The target is an 8-oxo-dGTP diphosphatase from Bacillota.

Target sequence: MIQVAAAIIENVQGKILIARRKEGKSQGGLWEFPGGKIEADETAEECLRRELREEMNIEIDPYEFFGENEHFYGDVHISLIAYKAKFLGGEMKLVDHDDYEWVSLNQLNEFVFAPADVKFVEILLLLMR

Starting minibinder sequence: QIETREEFMARMREKYGENLTPTVAKAFEAGYEMFKGTPSLKEFEEIYERAVMFMKARKKAAQ

This is the structural model for those sequences.
């Protein structure tokens, strides 16, 4: 089983960071919470700090486990592990995404999310009540 | 047994009609590949149905 981490990143205005996968990449054009594959000898939090630096040039503080969703990609069993995180700073520079948005929770349902992420979107919307 | 991709997408086109935009269709196709042959496919369909219907309702209310 491969473990992948995702960050639900909130800025000081209470907005959530979402990013759109580049066309030509797997599931291009779909939105996601950014993150990446957890490598050997790192925690989910360490992975998220590393991935957000590499992929978006930002610093974050992953502070709270949010949830987990298991799925298959081909024959590979994947565990997607979500953490809540604080945005600490940096100037956004996209590598494998072609767009990003800082959105309020009630705007999340205006975006078509990748299938692995949609459960977390639903949970976030339910928690708003 | 396992529904083919074509059979699954035909069901989605029948169910959602005009609300199955190209982007939504891409999402359903990716979800099929990700969850096919597992109980998670049904859960994915249910979650996405709620999301699609919510988008439809908001769009209608904005008109």
């Amino acid at each position: 089983m491969i473990q992948v981490a995702a960050a639900i990143i909130e800025n000081v205005q209470g907005k959530i960071l979402i990013a759109r996968r580049k066309e030509g990449k797997s599931q291009g054009g779909l939105w996601e919470f950014p993150g990446g594959k957890i490598e050997a000898d790192e925690t989910a939090e360490e992975c998220l700090r590393r991935e957000l630096r590499e992929e978006m040039n930002i610093e974050i503080d992953p502070y709270e486990f949010f949830g987990e969703n298991e799925h298959f990609y081909g024959d590979v069993h994947i565990s997607l592990i979500a953490y809540k995180a604080k945005f600490l700073g940096g100037e956004m520079k996209l590598v494998d995404h072609d767009d990003y948005e800082w959105v309020s929770l009630n705007q999340l349902n205006e975006f078509v999310f990748a299938p692995a992420d949609v459960k977390f979107v639903e949970i976030l919307l339910l928690l708003m009540r | 047994q396992i529904e083919t991709r074509e059979e699954f997408m035909a069901r989605m086109r029948e169910k959602y009609g005009e609300n199955l935009t190209p982007t939504v269709a891409k999402a359903f196709e990716a979800g099929y590949e990700m969850f096919k042959g597992t109980p998670s496919l049904k859960e994915f369909e249910e979650i996405y149905e709620r999301a699609v219907m919510f988008m439809k309702a908001r769009k209608k209310a904005a008109q």

Every structure and outcome described here is computed, and none comes from measurement.

## Mutant 1: F35Y

The F35Y form of the binder is predicted to grip the target far less tightly than the starting design, which serves as the reference until a mutant improves on it. F35, in binder helix 2, rests against target P115. Tyrosine adds only a hydroxyl, yet the mutant has no reliably modelled binding mode. In this background the hydroxyl may be buried without a hydrogen-bond partner.

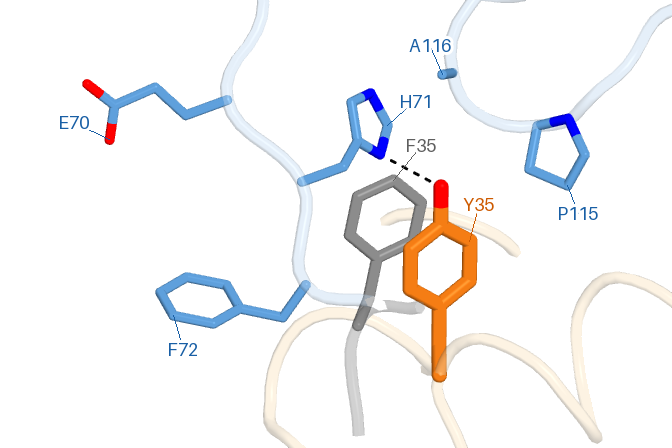
F35Y, with the old side chain in gray, the new one in orange and target residues, including H71, P115 and A116, in blue. Here and below, any dashes link polar atoms that lie close in one sampled model; the description keeps to bonds found in a majority of the models.

## Mutant 2: E43W and Y48I

E43W and Y48I, applied together to helix 3, yield a looser predicted binder and are not kept. In the reference, binder E43 forms a salt bridge with target K119, while binder Y48 touches target V118 and hydrogen-bonds to the backbone of target F113. Neither new side chain can make those polar contacts, but the mutant's placement is uncertain and the two effects cannot be separated.

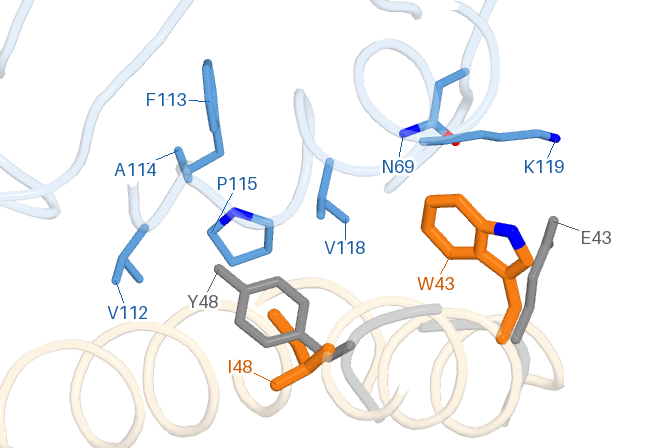
Y48I and E43W, overlaid on the reference pose, with target F113, V118 and K119.

## Mutant 3: G31Y

The G31Y variant seems, in the model, to bind far less strongly than the reference, so glycine stays. Binder G31, in helix 2, only grazes target P115. No dependable complex emerges with tyrosine, which suggests that the helix passes too close to the target here to admit a large ring.

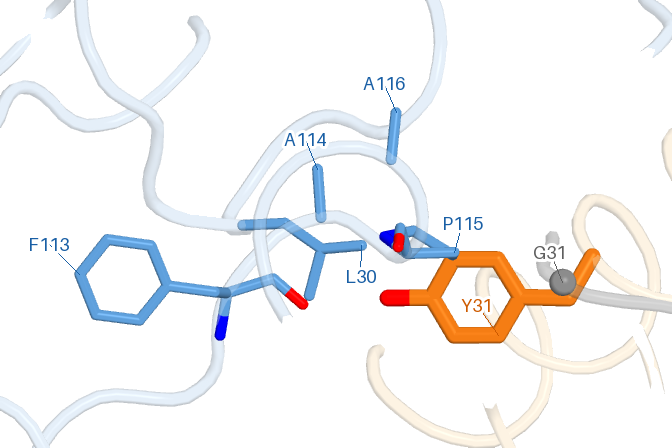
G31Y, overlaid on the reference pose, with target L30, A114 and P115.

## Mutant 4: M34R

M34R makes predicted binding much weaker and is dropped. Binder M34, in helix 2, nestles against target H71, P115 and A116. Arginine is also long and flexible, but its charge is probably costly to bury on this largely nonpolar patch. The mutant cannot be placed well enough to assign new contacts.

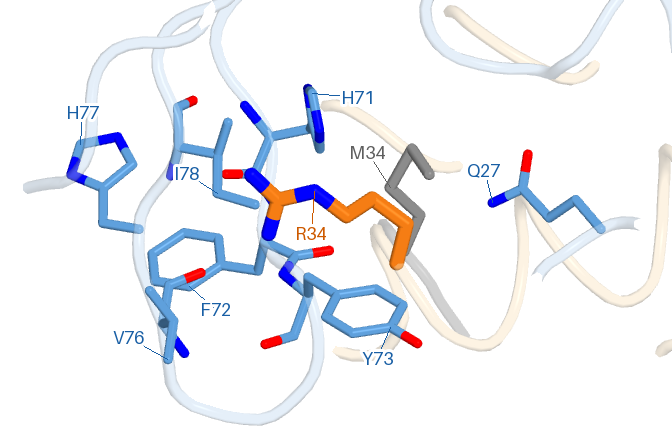
M34R, overlaid on the reference pose, with target Q27, H71, F72 and Y73.

## Mutant 5: A30T

The A30T change seems to do essentially nothing to predicted binding, and the reference keeps alanine. Either residue at this helix 2 position lies against target Q27 and P115. The site apparently has room for a slightly larger side chain but offers the threonine hydroxyl no new partner.

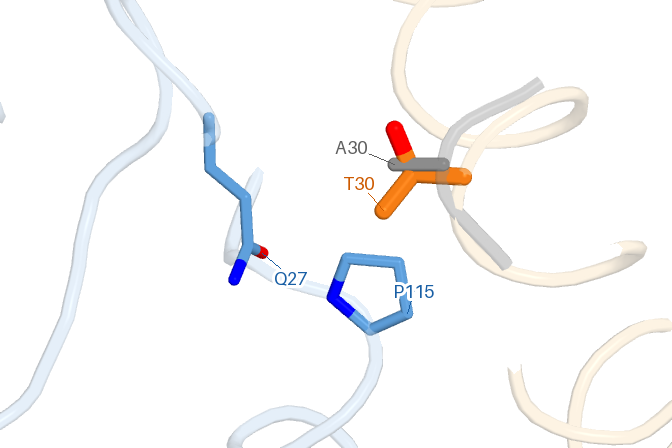
A30T beside target Q27 and P115.

## Mutant 6: R50N

The R50N form is expected to hold the target less tightly, so arginine is retained. Binder R50, in helix 3, makes a salt bridge with target E122. Asparagine is shorter and neutral, and loss of the charge pair is a likely cause, although the mutant's bound geometry is unresolved.

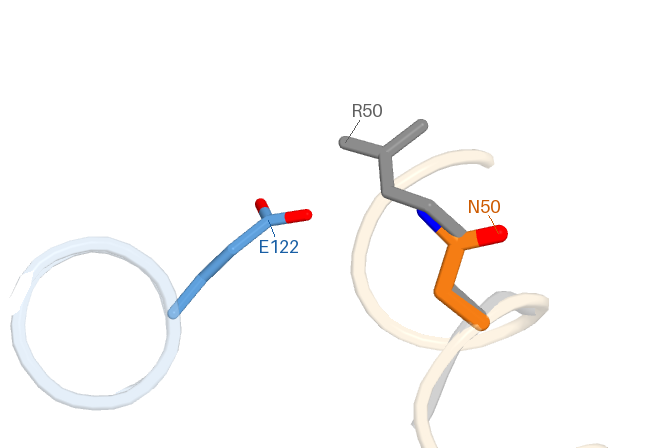
R50N, overlaid on the reference pose, with target E122.

## Mutant 7: M34N and R50Y

Applying M34N and R50Y yields a far looser binder in the prediction, with no trustworthy pose, and the reference stands. Asparagine puts a short polar group where methionine covers target H71, P115 and A116, and tyrosine removes the charge that pairs with target E122. Both swaps plausibly cost something, in unknown proportions.

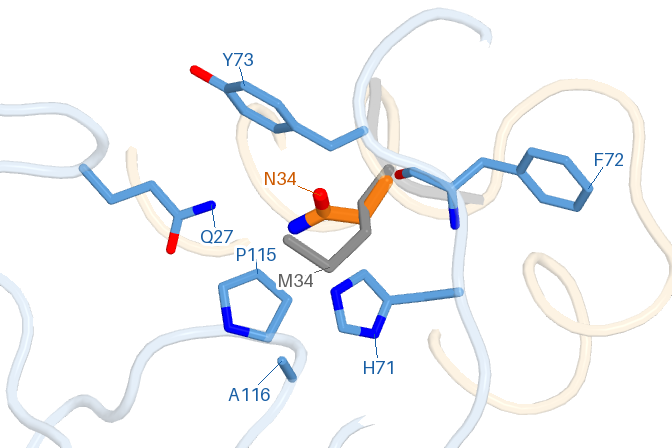
M34N, overlaid on the reference pose, with target H71, P115 and A116.

## Mutant 8: Y48W and R50N

The variant with Y48W and R50N is predicted to bind less strongly than the reference and is set aside. It lacks the hydroxyl that reaches the backbone of target F113 and the salt bridge to target E122, and its own contacts are uncertain. R50N is already unfavorable alone, so the result shows only that tryptophan does not rescue it.

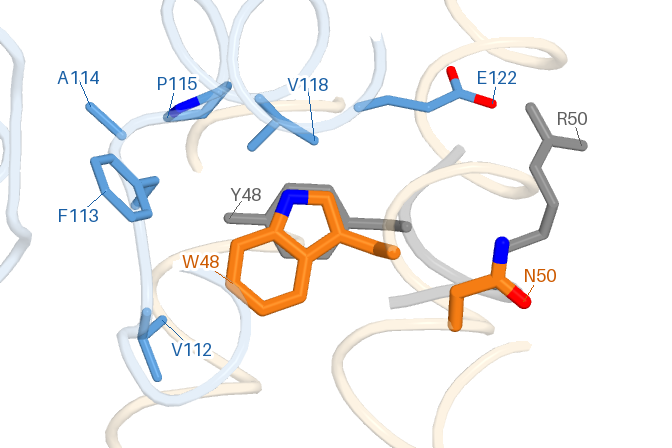
Y48W and R50N with target F113, V118 and E122.

## Mutant 9: I47L

I47L leaves computed binding about the same and is not adopted. Binder I47, in helix 3, sits against V118 and E122 on a target helix. Leucine keeps these contacts and also reaches target K119, so an aliphatic side chain of equal size appears to serve equally well in this background.

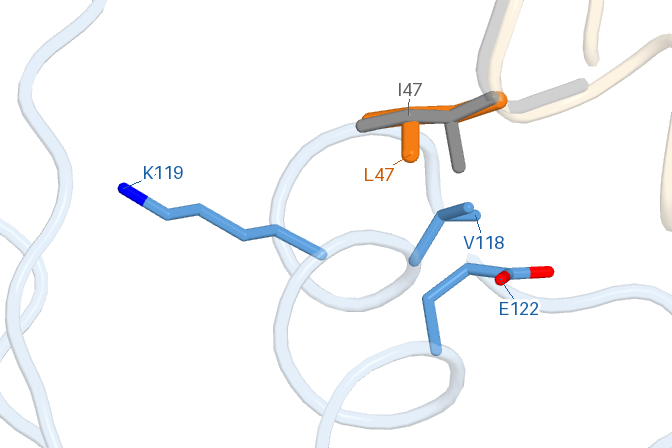
I47L beside target V118, K119 and E122.

## Mutant 10: K26R and F54Y

The combined K26R and F54Y change seems to hurt predicted binding, and neither swap is kept. Binder K26, in helix 2, forms a salt bridge with target E23 and a hydrogen bond to the backbone of target G28. Binder F54, in helix 3, leans on target N109. Both swaps are conservative, and without a reliable mutant complex the contacts do not explain the loss.

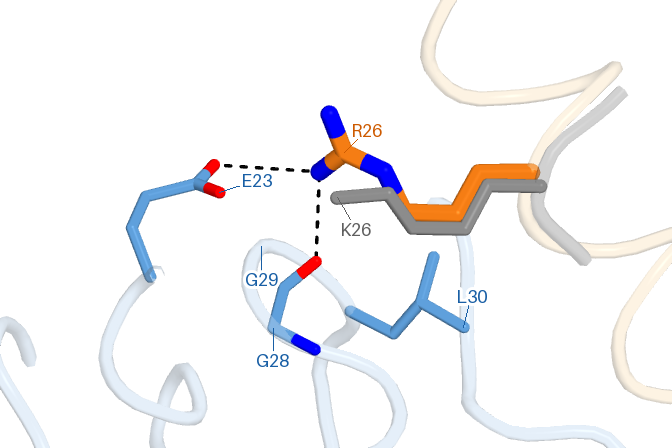
K26R with target E23, G28, G29 and L30.

## Mutant 11: Y48S

The Y48S form grips the target less tightly in the model, leaving the reference unchanged. Serine retains a hydroxyl but is probably too short to reach either the backbone of target F113 or the side chain of target V118. With the pose uncertain, this mutant does not show which contact matters more.

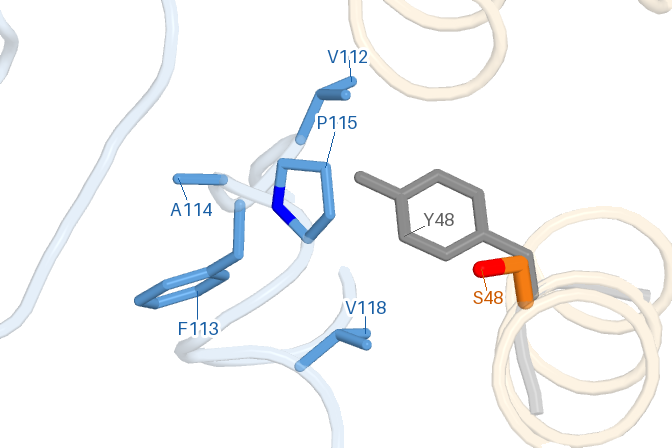
Y48S, overlaid on the reference pose, with target F113, P115 and V118.

## Mutant 12: F35Y and A51L

F35Y and A51L, applied together, yield a far tighter predicted binder, which becomes the reference. Whereas F35 simply rests on target P115, Y35 hydrogen-bonds to target N69 and the P115 backbone and lies against target H71. In helix 3, A51 has no consistent contact, but L51 reaches target V118 and E122. Binder K26, F44 and M55 gain contacts with target L30, V118 and N109, respectively, while binder Y48 loses its hydrogen bond to target F113.

F35Y alone is strongly unfavorable, so adding A51L reverses its outcome. Leucine may fill a gap and seat the binder so that the tyrosine hydroxyl finds partners. The effect of A51L without F35Y is untested.

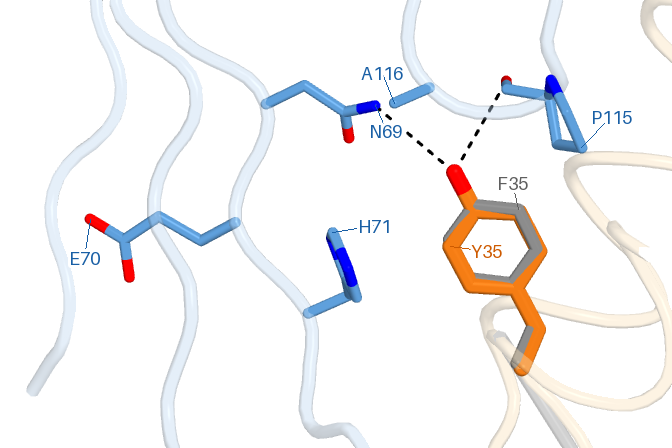
F35Y with target N69, H71 and P115.

## Mutant 13: E49H

It seems from the prediction that the E49H variant binds less strongly than the new reference, so glutamate stays. Neither residue at this helix 3 position contacts the target consistently. Binder R58 does lose a hydrogen bond to the backbone of target N106, hinting at an indirect effect on the helix, but local contacts offer no explanation.

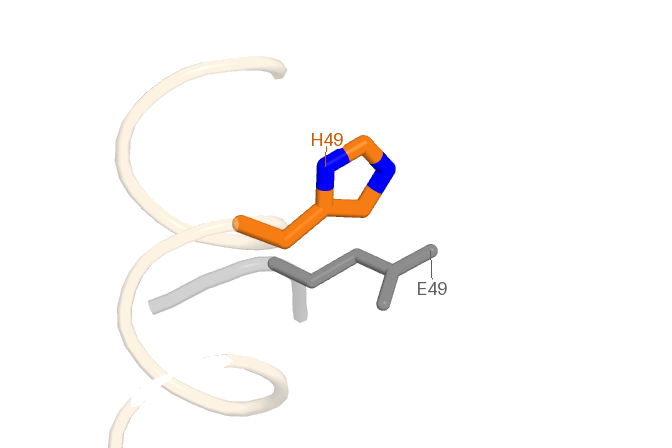
E49H, with no target residue near enough to be drawn.

## Mutant 14: I47A

I47A makes modelled binding far weaker and is discarded. In the reference, binder I47 spans target V118, K119 and E122. Alanine probably leaves a hollow against this target helix, and the mutant settles into no well-defined complex. Together with the earlier tolerance of leucine, this points to a need for nonpolar bulk.

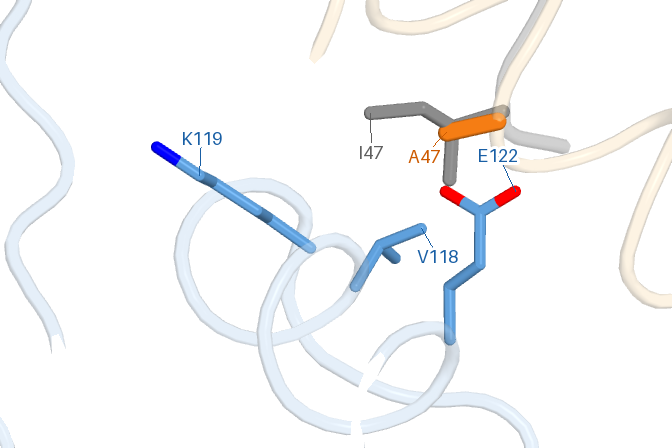
I47A beside target V118, K119 and E122.

## Mutant 15: I47L and F54M

The paired I47L and F54M change appears to hurt computed binding and is not carried forward. L47 preserves the contacts with target V118, K119 and E122, and M54 touches target L125 as well as N109. Binder Y48 regains its hydrogen bond to target F113, and binder M55 moves from target N109 to V112. However, binder F44 leaves target V118 and binder L51 leaves target E122. This rearrangement may be a net loss, but neither swap is isolated in this background.

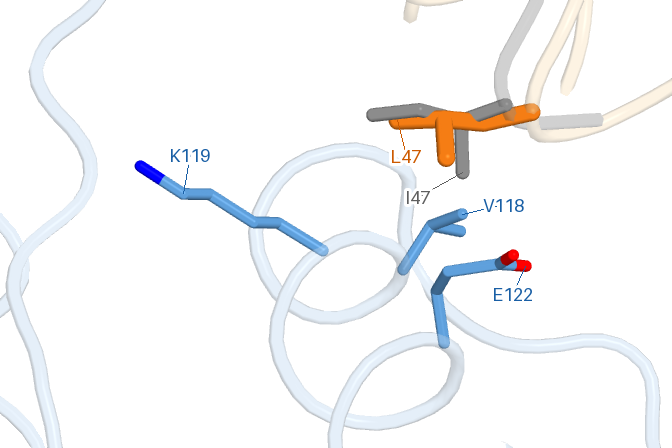
I47L with target V118, K119 and E122.

## Mutant 16: A30G and E33D

The form carrying A30G and E33D, both in helix 2, is predicted to grip far less tightly and is dropped. Binder A30 fits against target Q27 and P115, which glycine hardly reaches. Binder E33 has no stable contact, and aspartate only brushes target Y73. Lost packing may contribute, and both new residues favor helices less than those they replace, so either swap could be responsible.

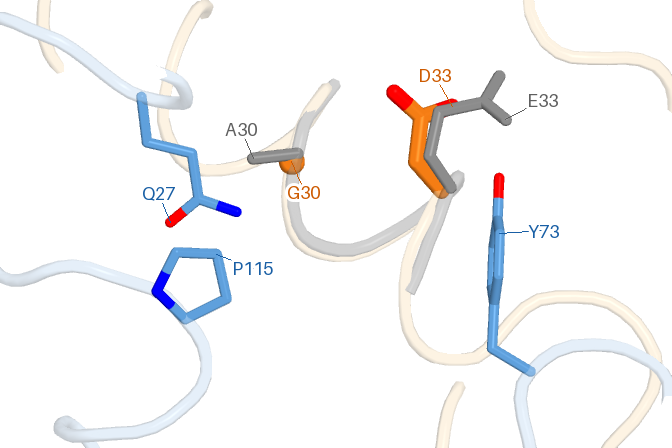
A30G and E33D with target Q27, Y73 and P115.

## Mutant 17: F54A

F54A, applied to the reference, yields a tighter predicted binder and is carried forward. Alanine still touches target N109. Binder Y35 and M55 gain packing with target P115 and F111, respectively, and binder Y48 recovers its hydrogen bond to target F113, although binder L51 loses target E122. The phenyl ring seems dispensable, and removing it may let other side chains settle more favorably.

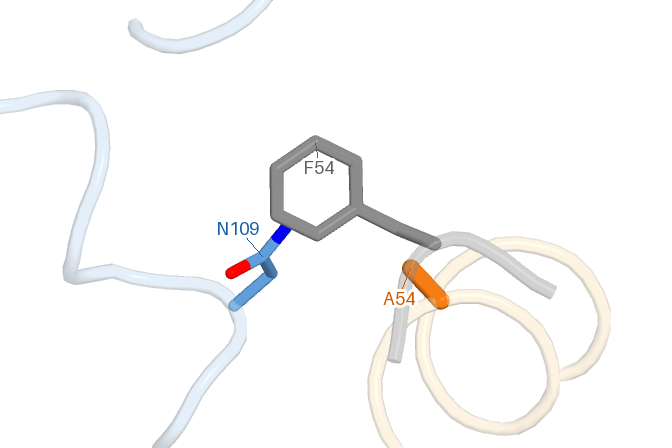
F54A beside target N109, with the previous binder overlaid on the new pose.

## Mutant 18: M34A and Y35F

The variant with M34A and Y35F is modelled as binding less strongly than the reference, which keeps M34 and Y35. A34 preserves a backbone-to-backbone hydrogen bond with target F72 but gives up the packing against target H71, P115 and A116. F35 still lies on target H71 and P115 but cannot hydrogen-bond to N69 or the P115 backbone. Binder M55 also loses target F111. Each swap removes interactions, so neither takes the blame alone.

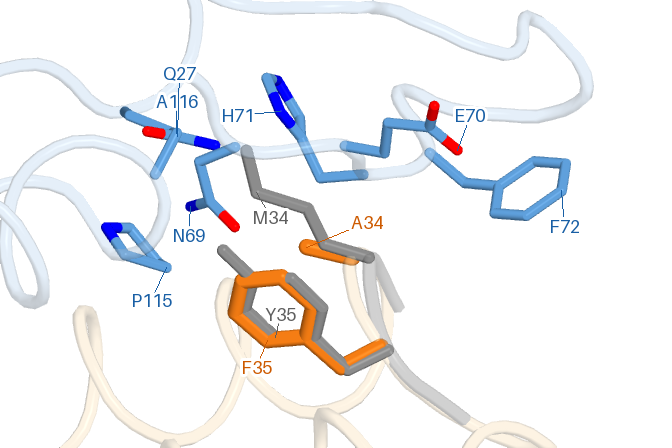
Y35F and M34A with target N69, H71, F72, P115 and A116.

## Mutant 19: Y48M

Y48M makes predicted binding stronger, and this mutant becomes the reference. Methionine stays against target V118 while giving up the hydrogen bond to target F113. Binder A54 and M55 also lose contact with target N109 and F111, respectively, so the contacts alone do not explain the gain. A long, flexible nonpolar chain may fit here better than a ring, with a reach that serine lacks, although serine is tested in a different background.

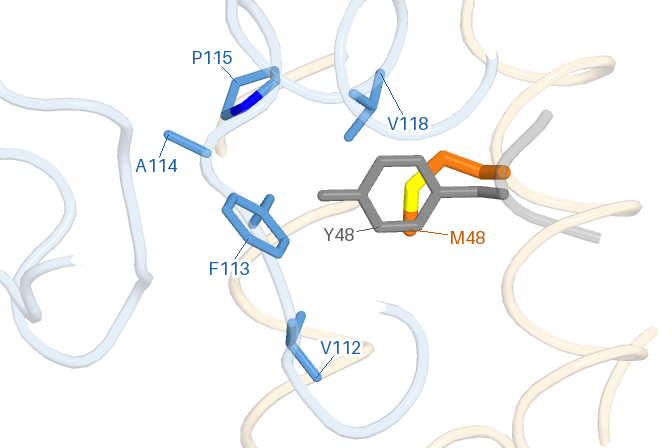
Y48M with target F113, P115 and V118.

## The resulting design and the target's preferences

The best design overall is mutant 19, which carries F35Y, Y48M, A51L and F54A. It is predicted to bind far better than the start, and its interface is modelled with confidence.

Final binder sequence: QIETREEFMARMREKYGENLTPTVAKAFEAGYEMYKGTPSLKEFEEIMERLVMAMKARKKAAQ

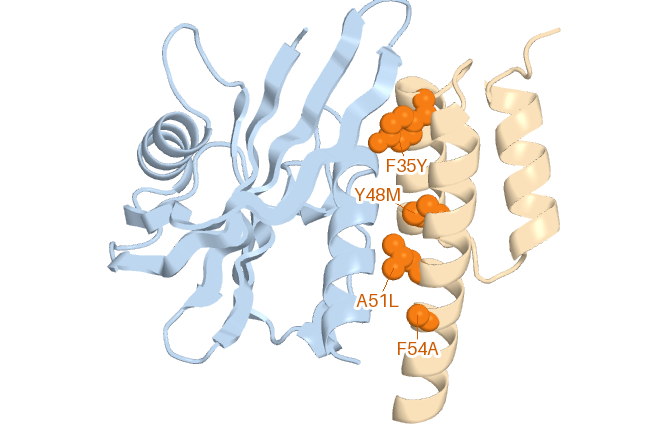
The whole final complex, with the target in pale blue, the binder in pale orange and the side chains that differ from the start as orange spheres.

The predictions favor a binder that covers target P115 and V118 with closely fitted nonpolar side chains. On binder helix 2, they favor a small residue at position 30 (alanine or threonine), glycine over a large ring at 31, and methionine at 34 against target H71, P115 and A116. Tyrosine at 35 adds hydrogen bonds to target N69 and the P115 backbone, but it is favored only in designs that also have leucine at 51.

On binder helix 3, F44, I47, M48 and L51 gather around target V118. Position 47 appears to need aliphatic bulk, position 48 does best with methionine, and position 54 does better with alanine than with phenylalanine. Around this core, the favored design pairs binder K26, R50 and R58 with target E23, E122 and E110, respectively, although only R50 is probed alone.

The predictions disfavor arginine at binder position 34, short side chains at 47 and 48, and loss of the positive charge at 50. They also suggest caution with residues that weaken helices, and with swaps at positions such as 49 that make no steady contact with the target.